# A minibinder at the helical face of a DUF86 protein

A phenylalanine stood out at this site on the DUF86 domain-containing protein from Anaeromyxobacter sp., its ring set among small nonpolar side chains with charged residues nearby. An 88-residue minibinder laid its second and third helices across that surface. All structures and outcomes here were computed predictions, not measurements, and real binding may differ.

Target sequence: MVSPMSARDDRVRLKHMLDASRVVEAFAAGRTREDLDRDLQLTFALARAVEIVAEAAKDVSEERRMHHPGVPWRAIAATHHRLVHDPLALDLDRLWHIVSVDVPVLIPHLRDALGETP

Starting binder: SDEEVDREIERLYREASERMEILRELVEDSGSEIHIFFYEALAIMMYVFLSKVRDGDVSREEAKKNLKRYIKIADILIEIIEEREDED

Folding the sequences together gives this model.
């Protein structure tokens, strides 16, 4: 049984994931992989937004995660390790894949989990 | 003409600035650290872009394109913050 407080906490975390994912989509609109080499502010904003998604995902309860098996919870939670392979450099190819492929796929799953329709 | 493009750039700059002021107020009222990050990320991008314009590193077409992008981003951020306020 999920307590009302636990369920509310999961919704807050799902909302954080969706909001940060929408920010990723907004900042990346019309951009390219090469922009990450030339626009440091864009790159750090995207990296931070992606990490907000990952941080929130780690705190979603196991029970809630079982209700949404289409969401790749383990892969999302591992995002920091995938991006920071060298402690002095971001993996920009991996960041761009997350931004341009994984996040757009994630957004409809998060909307469904929150009961939000377009 | 160049004069018409320059006036359009000036208008877009004012529109972007107005959105940023609305965002700042919404973020201050919200108090959310995530919302603060959204605002600061866009503000920093705009600041760096304006320094490139001052340095002559951007064409008129690039300036217009980026200002339109910033306005659209600001509108999305306003929508996100307002949606969360309406849900509770």

The phenylalanine, target F27, met A41, L42 and M45 from binder helix 2 and I73 from helix 3. Binder F37 and F38 covered adjoining surface, while the charged end of helix 3 faced target K15, D19 and R22. Each candidate was compared with the parent sequence, meaning the best design up to that point. Replacements always refer to the binder.

## The aromatic contact on helix 2

The first candidate was F37M/E79D. Binder F37 had rested against target A45, R48, A49 and I52, and E79 had formed a salt bridge with target R22. The result was a predicted loss. Methionine reached only R48 and I52, and aspartate hardly met R22. Poorer coverage of the alanines and a shorter acidic side chain could each have contributed.

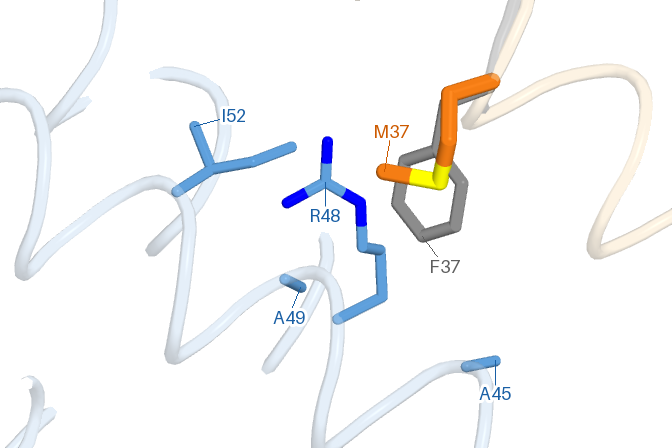
F37M beside target A45, R48, A49 and I52, with the old side chain gray, the new one orange and target residues blue. Dashes in these pictures mark polar contacts in a single prediction; the text goes by what most predictions agree on, which may be fewer bonds.

F37L/I73L changed the same ring along with the helix 3 isoleucine that lay against target A26 and F27. A large predicted loss followed. Binder L73 kept those partners, but L37 only grazed target R48 and I52, while binder F38 picked up I52. Leucine probably could not cover the patch as a broad, flat ring did.

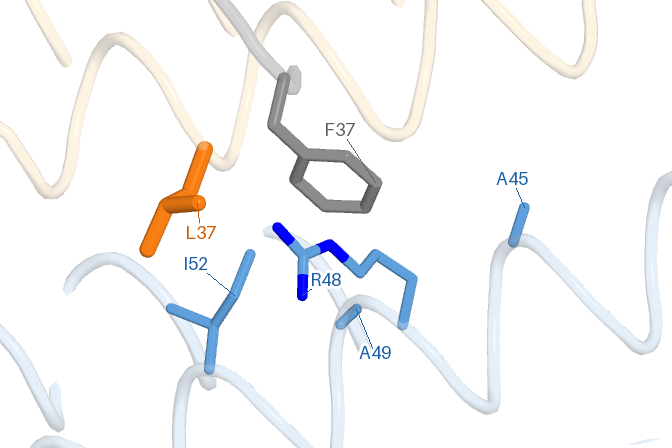
F37L with target A45, R48, A49 and I52.

## The charged positions along helix 3

In R69D/E79W/R84W, all the original residues were charged. Binder R69 had leaned on target R31 despite their like charges, E79 had paired with target R22, and R84 had touched target K15 while bridging to D19 and E116. The predicted loss was large. The binder could not be placed reliably, so no new contacts could be read, although trading salt bridges for bulky rings was a plausible cost.

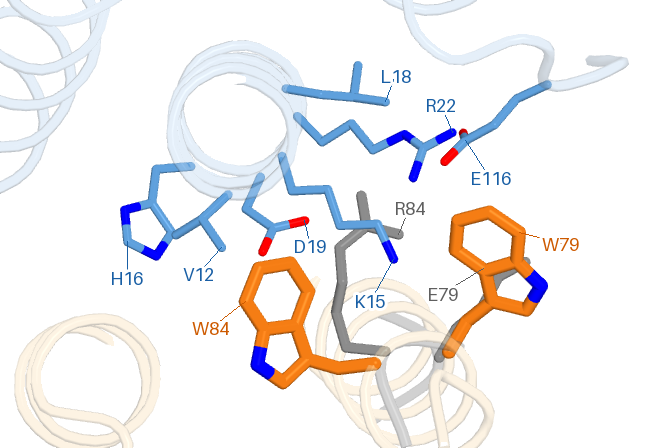
R84W and E79W near target K15, D19, R22 and E116.

R69E/E79A replaced the binder's neighbor of target R31 and its partner for target R22. It too gave a large predicted loss. Binder E69 merely brushed target A29, and A79 had no lasting contact. On helix 2, F37 lost target A45 and A49, and F38 exchanged target D19 for I52. An acid near R31 looked complementary, but no salt bridge formed to offset the one removed.

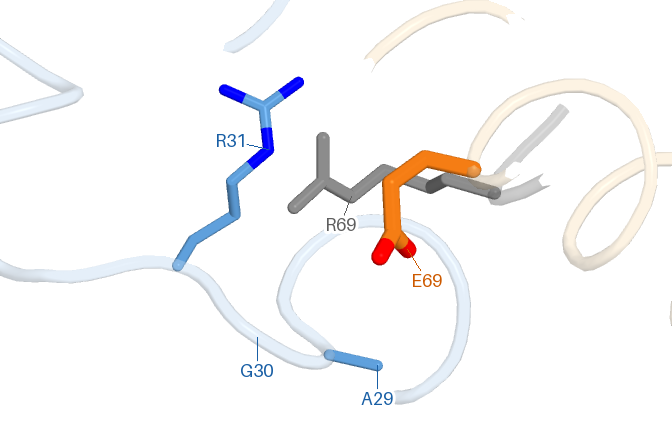
R69E beside target A29, G30 and R31.

A41N/R69I/R84Y altered the alanine against target F27 and the arginines facing target R31 and D19. This brought a predicted loss, and the binder shifted. Its N41 met target Q41 and A45, I69 met target A29, and Y84 skimmed target H16. Binder F37 left target A49 and I52 for F44, and I34 lost target H16. The missing salt bridges or the larger, polar residue at 41 may have driven the movement.

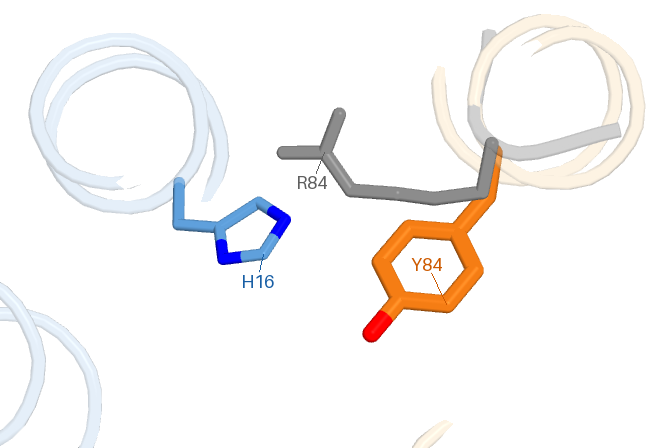
R84Y near target H16, with the old binder laid onto the new pose.

## The nonpolar face of helix 2

F38K/R69Q exchanged the ring lying on target D19, A20 and V23, together with the arginine beside target R31. The outcome was a large predicted loss, with no dependable placement of the binder. Lysine might in principle have paired with D19, but A20 and V23 offered nonpolar surface that probably suited phenylalanine better.

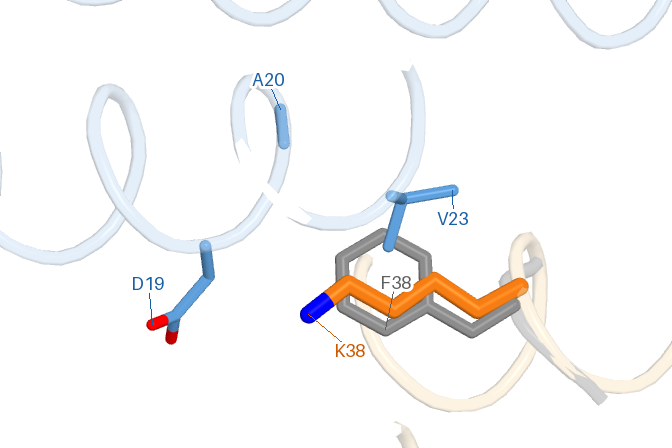
F38K with target D19, A20 and V23, the variant laid onto the earlier design's pose.

F37Q/R69E/E83P involved the ring on the target's A45 to I52 patch, the neighbor of target R31 and a glutamate paired with target R22. It produced a large predicted loss and an uncertain binding arrangement. Glutamine was likely a poor match for the mostly nonpolar patch, and proline, which lacks a backbone hydrogen bond donor, may also have disturbed helix 3.

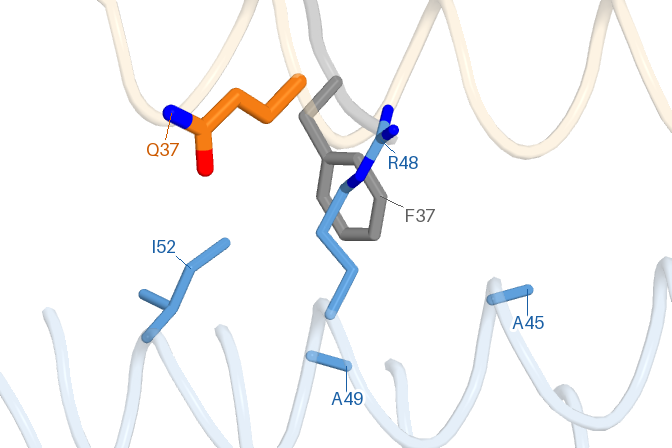
F37Q facing target A45, R48, A49 and I52.

Next came L42I/R84Q, where the leucine had touched target F27 and the arginine had bridged to target D19 and E116. This was a predicted loss. Binder I42 still met F27, while Q84 made only a hydrogen bond to D19. Binder F37 lost target A49 and I52 as F38 gained target F27, R48 and A49. A neutral hydrogen bond may have been a weak substitute for charge pairing, though the altered packing could also have mattered.

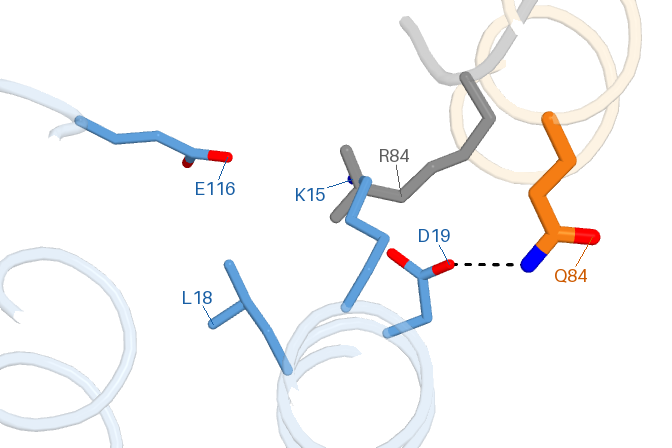
R84Q among target K15, L18, D19 and E116.

V48A/A63I changed a helix 2 valine touching target Q41 and a helix 3 alanine with no persistent target contact. The pair yielded a predicted gain and was carried forward in the new parent sequence. Binder A48 still touched Q41, and I63 stayed off the interface, so the contacts did not explain the gain. Alanine's greater preference for helices, or better packing within the binder, might have helped.

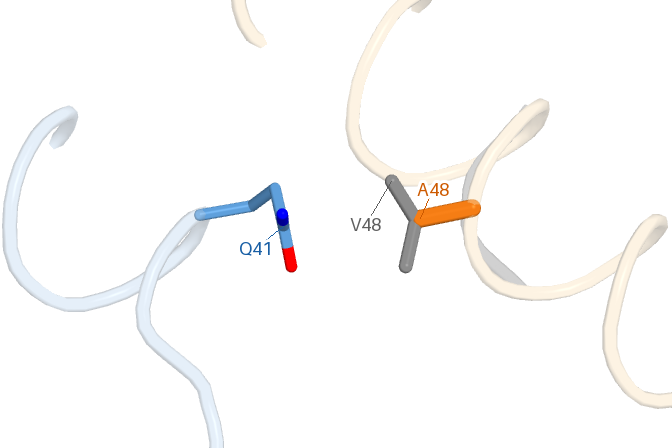
V48A next to target Q41.

## The polar rim and the packing beside it

N66E/R69I replaced an asparagine with no regular target partner and the arginine close to target R31. The predicted loss was large, even though binder E66 formed a salt bridge with R31 and I69 lay against it. E66 also approached the like charge of target D39, and binder F37 lost target A45, A49 and I52, with F38 taking up the latter two. The new pairing apparently did not compensate for these disturbances.

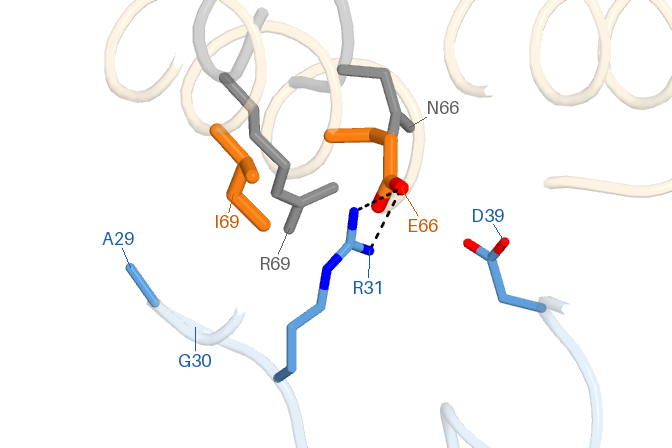
R69I and N66E with target A29, G30, R31 and D39.

E79R/E87Q changed the glutamates paired with target R22 and K15, respectively; E87 had also been near the like charge of target E116. A predicted loss resulted. Binder Q87 hydrogen bonded to both K15 and E116, while R79 put a positive charge beside R22. Turning that attraction into repulsion was a likely cost, although the effect of Q87 could not be separated.

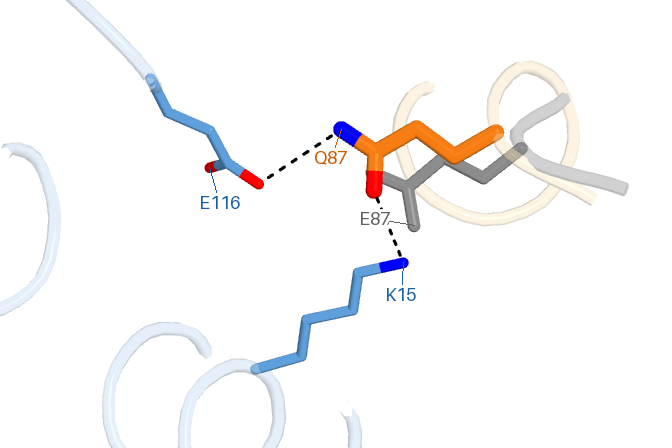
E87Q with target K15 and E116.

In A48I/I76E, the original alanine had touched target Q41 and the isoleucine target A26. This candidate showed a large predicted loss. Both contacts survived, and binder E76 added a salt bridge to target R22, but F37 lost target A49 and F38 moved from target D19 toward A49 and I52. A charge beside nonpolar A26, or renewed bulk at binder position 48, may have outweighed the added bridge.

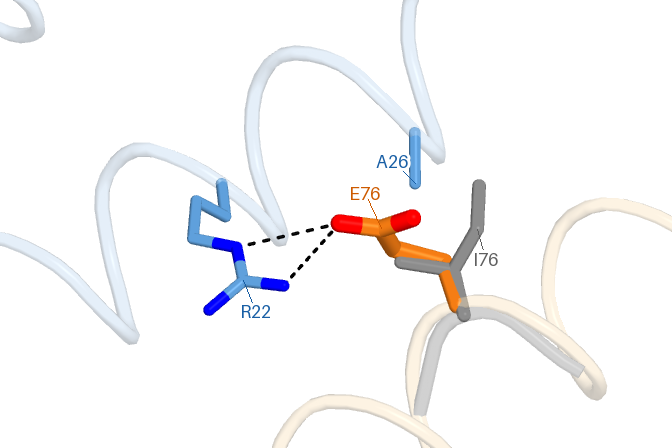
I76E beside target R22 and A26.

L42V/R69K/I76V made conservative replacements at residues that had lightly touched target F27, sat near target R31 and rested on target A26, respectively. Together they caused a large predicted loss. The new side chains had the same neighbors, leaving no clear explanation in the contacts. The smaller valines may simply have filled the space less well.

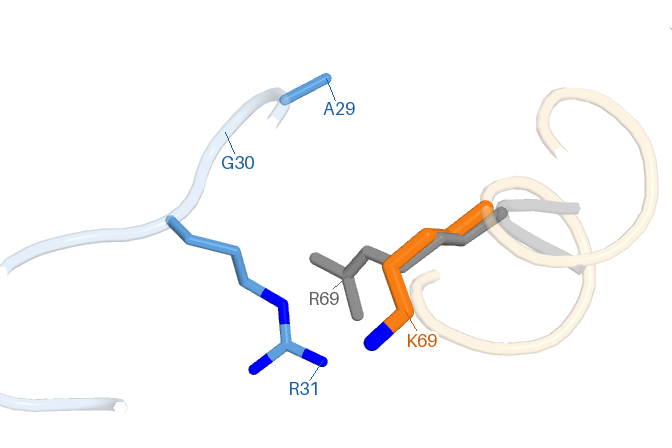
R69K near target A29, G30 and R31.

R69E/I76L/R84Q again changed the residues by target R31 and A26, along with the arginine that touched target K15 and paired with D19. There was a large predicted loss, and the binder's position was unresolved. Losing the D19 salt bridge was one possible cause, consistent with the earlier candidate containing R84Q.

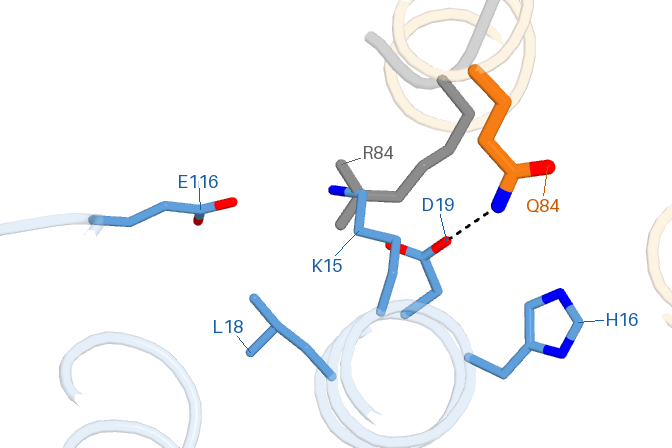
R84Q with target K15, H16, L18, D19 and E116.

## The surface around target F27 and Q41

A41F/R84W put aromatic side chains in place of the alanine against target F27 and the arginine paired with target D19. It led to a large predicted loss, without a trustworthy model of the complex. Binder position 41 may have had too little room for a ring, and tryptophan could not supply arginine's positive charge.

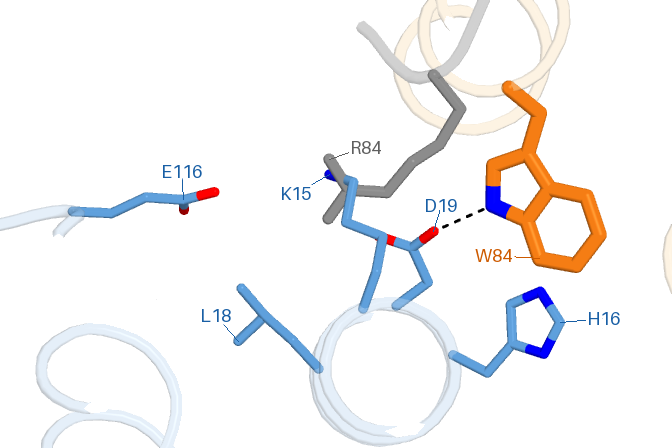
R84W among target K15, H16, L18, D19 and E116.

S17T/I73V combined a helix 1 position away from the interface with the isoleucine on target A26 and F27. The predicted loss was again large. Binder V73 kept both partners and T17 gained none, so the contacts gave no reason for it. Looser packing at 73 or threonine's effect on the binder's fold remained possibilities.

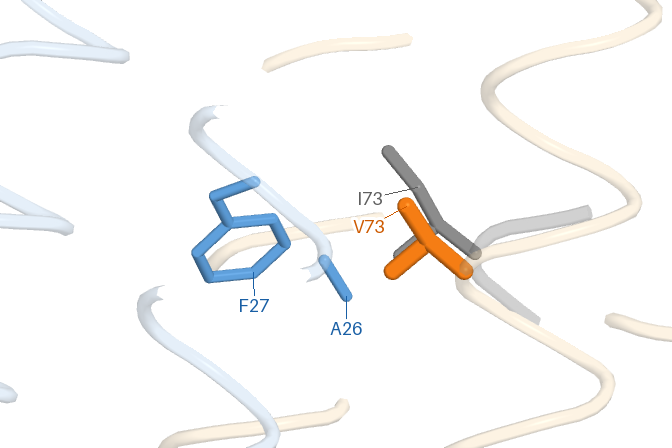
I73V against target A26 and F27.

F37S/R69I replaced the ring spanning target A45, R48, A49 and I52 and the arginine near target R31. A large predicted loss came with it, and no reliable arrangement emerged. Serine was probably too small and polar for the patch, in keeping with the other candidates that gave up binder F37.

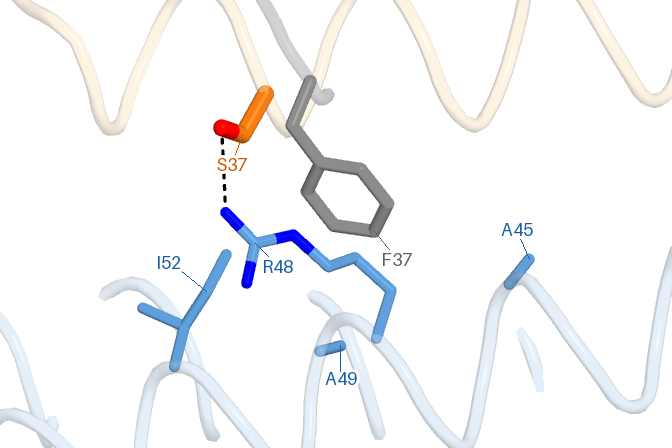
F37S with target A45, R48, A49 and I52.

I44G/M45V/A48S changed a cluster of helix 2 residues that all touched target Q41, with the methionine also reaching target F27 and L42. This gave a predicted gain, and all three replacements entered the parent sequence. Binder G44 only grazed Q41, V45 kept F27 and Q41, and S48 stayed against Q41. Binder K52 gained a hydrogen bond to the backbone of target R38, while E87 lost its packing against target K15 but kept the salt bridge. Less bulk at 44 and 45 may have let this end of the helix settle closer, though no single replacement could be credited.

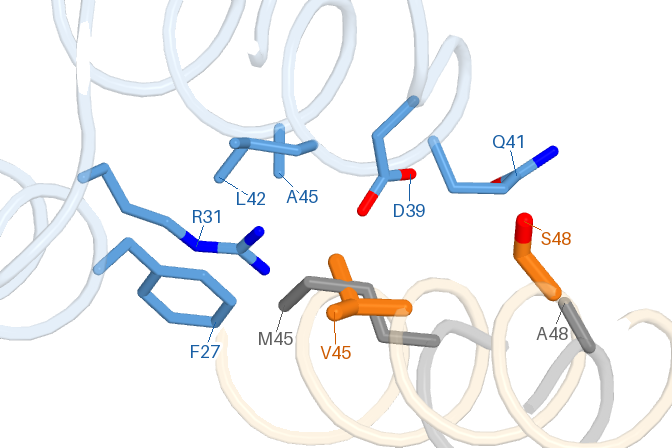
M45V and A48S with nearby target residues, including F27, Q41 and L42.

I73Y/E83L altered the isoleucine on target A26 and F27 and a glutamate paired with target R22. The result was a large predicted loss, with the binder's placement left in doubt. Tyrosine may have crowded the surface beside F27, and leucine could not maintain the salt bridge.

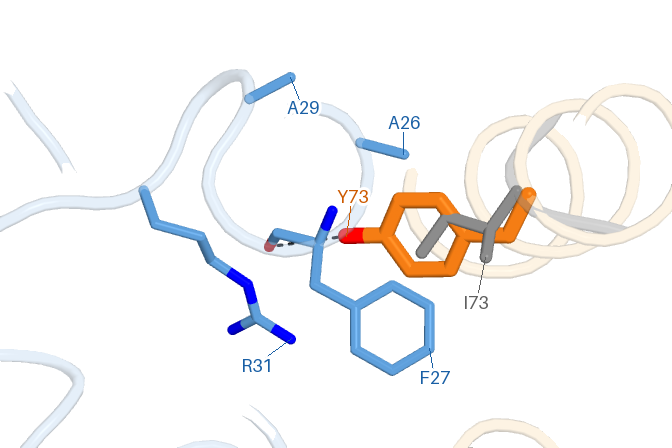
I73Y near target A26, F27, A29 and R31.

## The whole interface

The best design was the one produced by I44G/M45V/A48S, which retained the earlier A63I. Relative to the starting binder it carried I44G/M45V/V48S/A63I, amounting to a large predicted gain with a confidently modelled interface.

Final binder: SDEEVDREIERLYREASERMEILRELVEDSGSEIHIFFYEALAGVMYSFLSKVRDGDVSREEIKKNLKRYIKIADILIEIIEEREDED

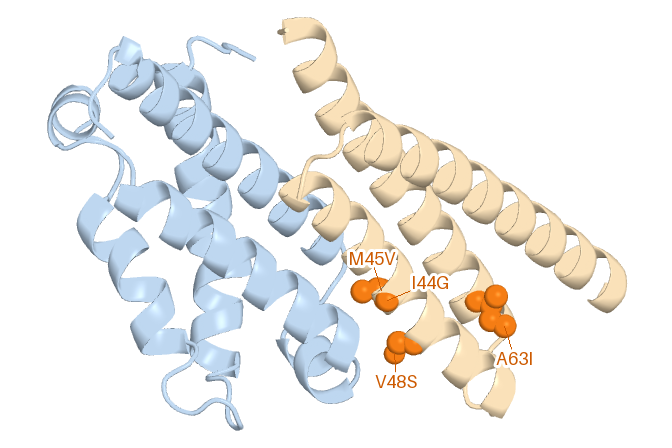
The final complex, with the target pale blue, the binder pale orange and side chains that differ from the start shown as orange spheres.

Because every candidate combined replacements, the preferences of individual positions remained inferences. The predictions favored a nonpolar center, with binder F37 over target A45, R48, A49 and I52 and, on thinner evidence, F38 over target A20 and V23. Around target A26 and F27, they favored a small A41 and aliphatic L42, I73 and I76 on the binder. Even conservative replacements there accompanied losses. Binder I34 and I80 also packed against the target but were never varied.

At the rim, the predictions favored acidic binder residues at 79 and 83 for target R22 and at 87 for target K15, with arginine at 84 for target D19 and E116. They also favored keeping binder R69 despite nearby target R31, since every candidate that changed it fared worse. Near target Q41 there was more freedom: compact residues at binder positions 44, 45 and 48 did best, with K52 reaching the backbone of target R38. The changes to avoid, by these predictions, were removing either interface phenylalanine from the binder, adding bulk or charge beside target A26 and F27, and giving up the established salt bridges of helix 3.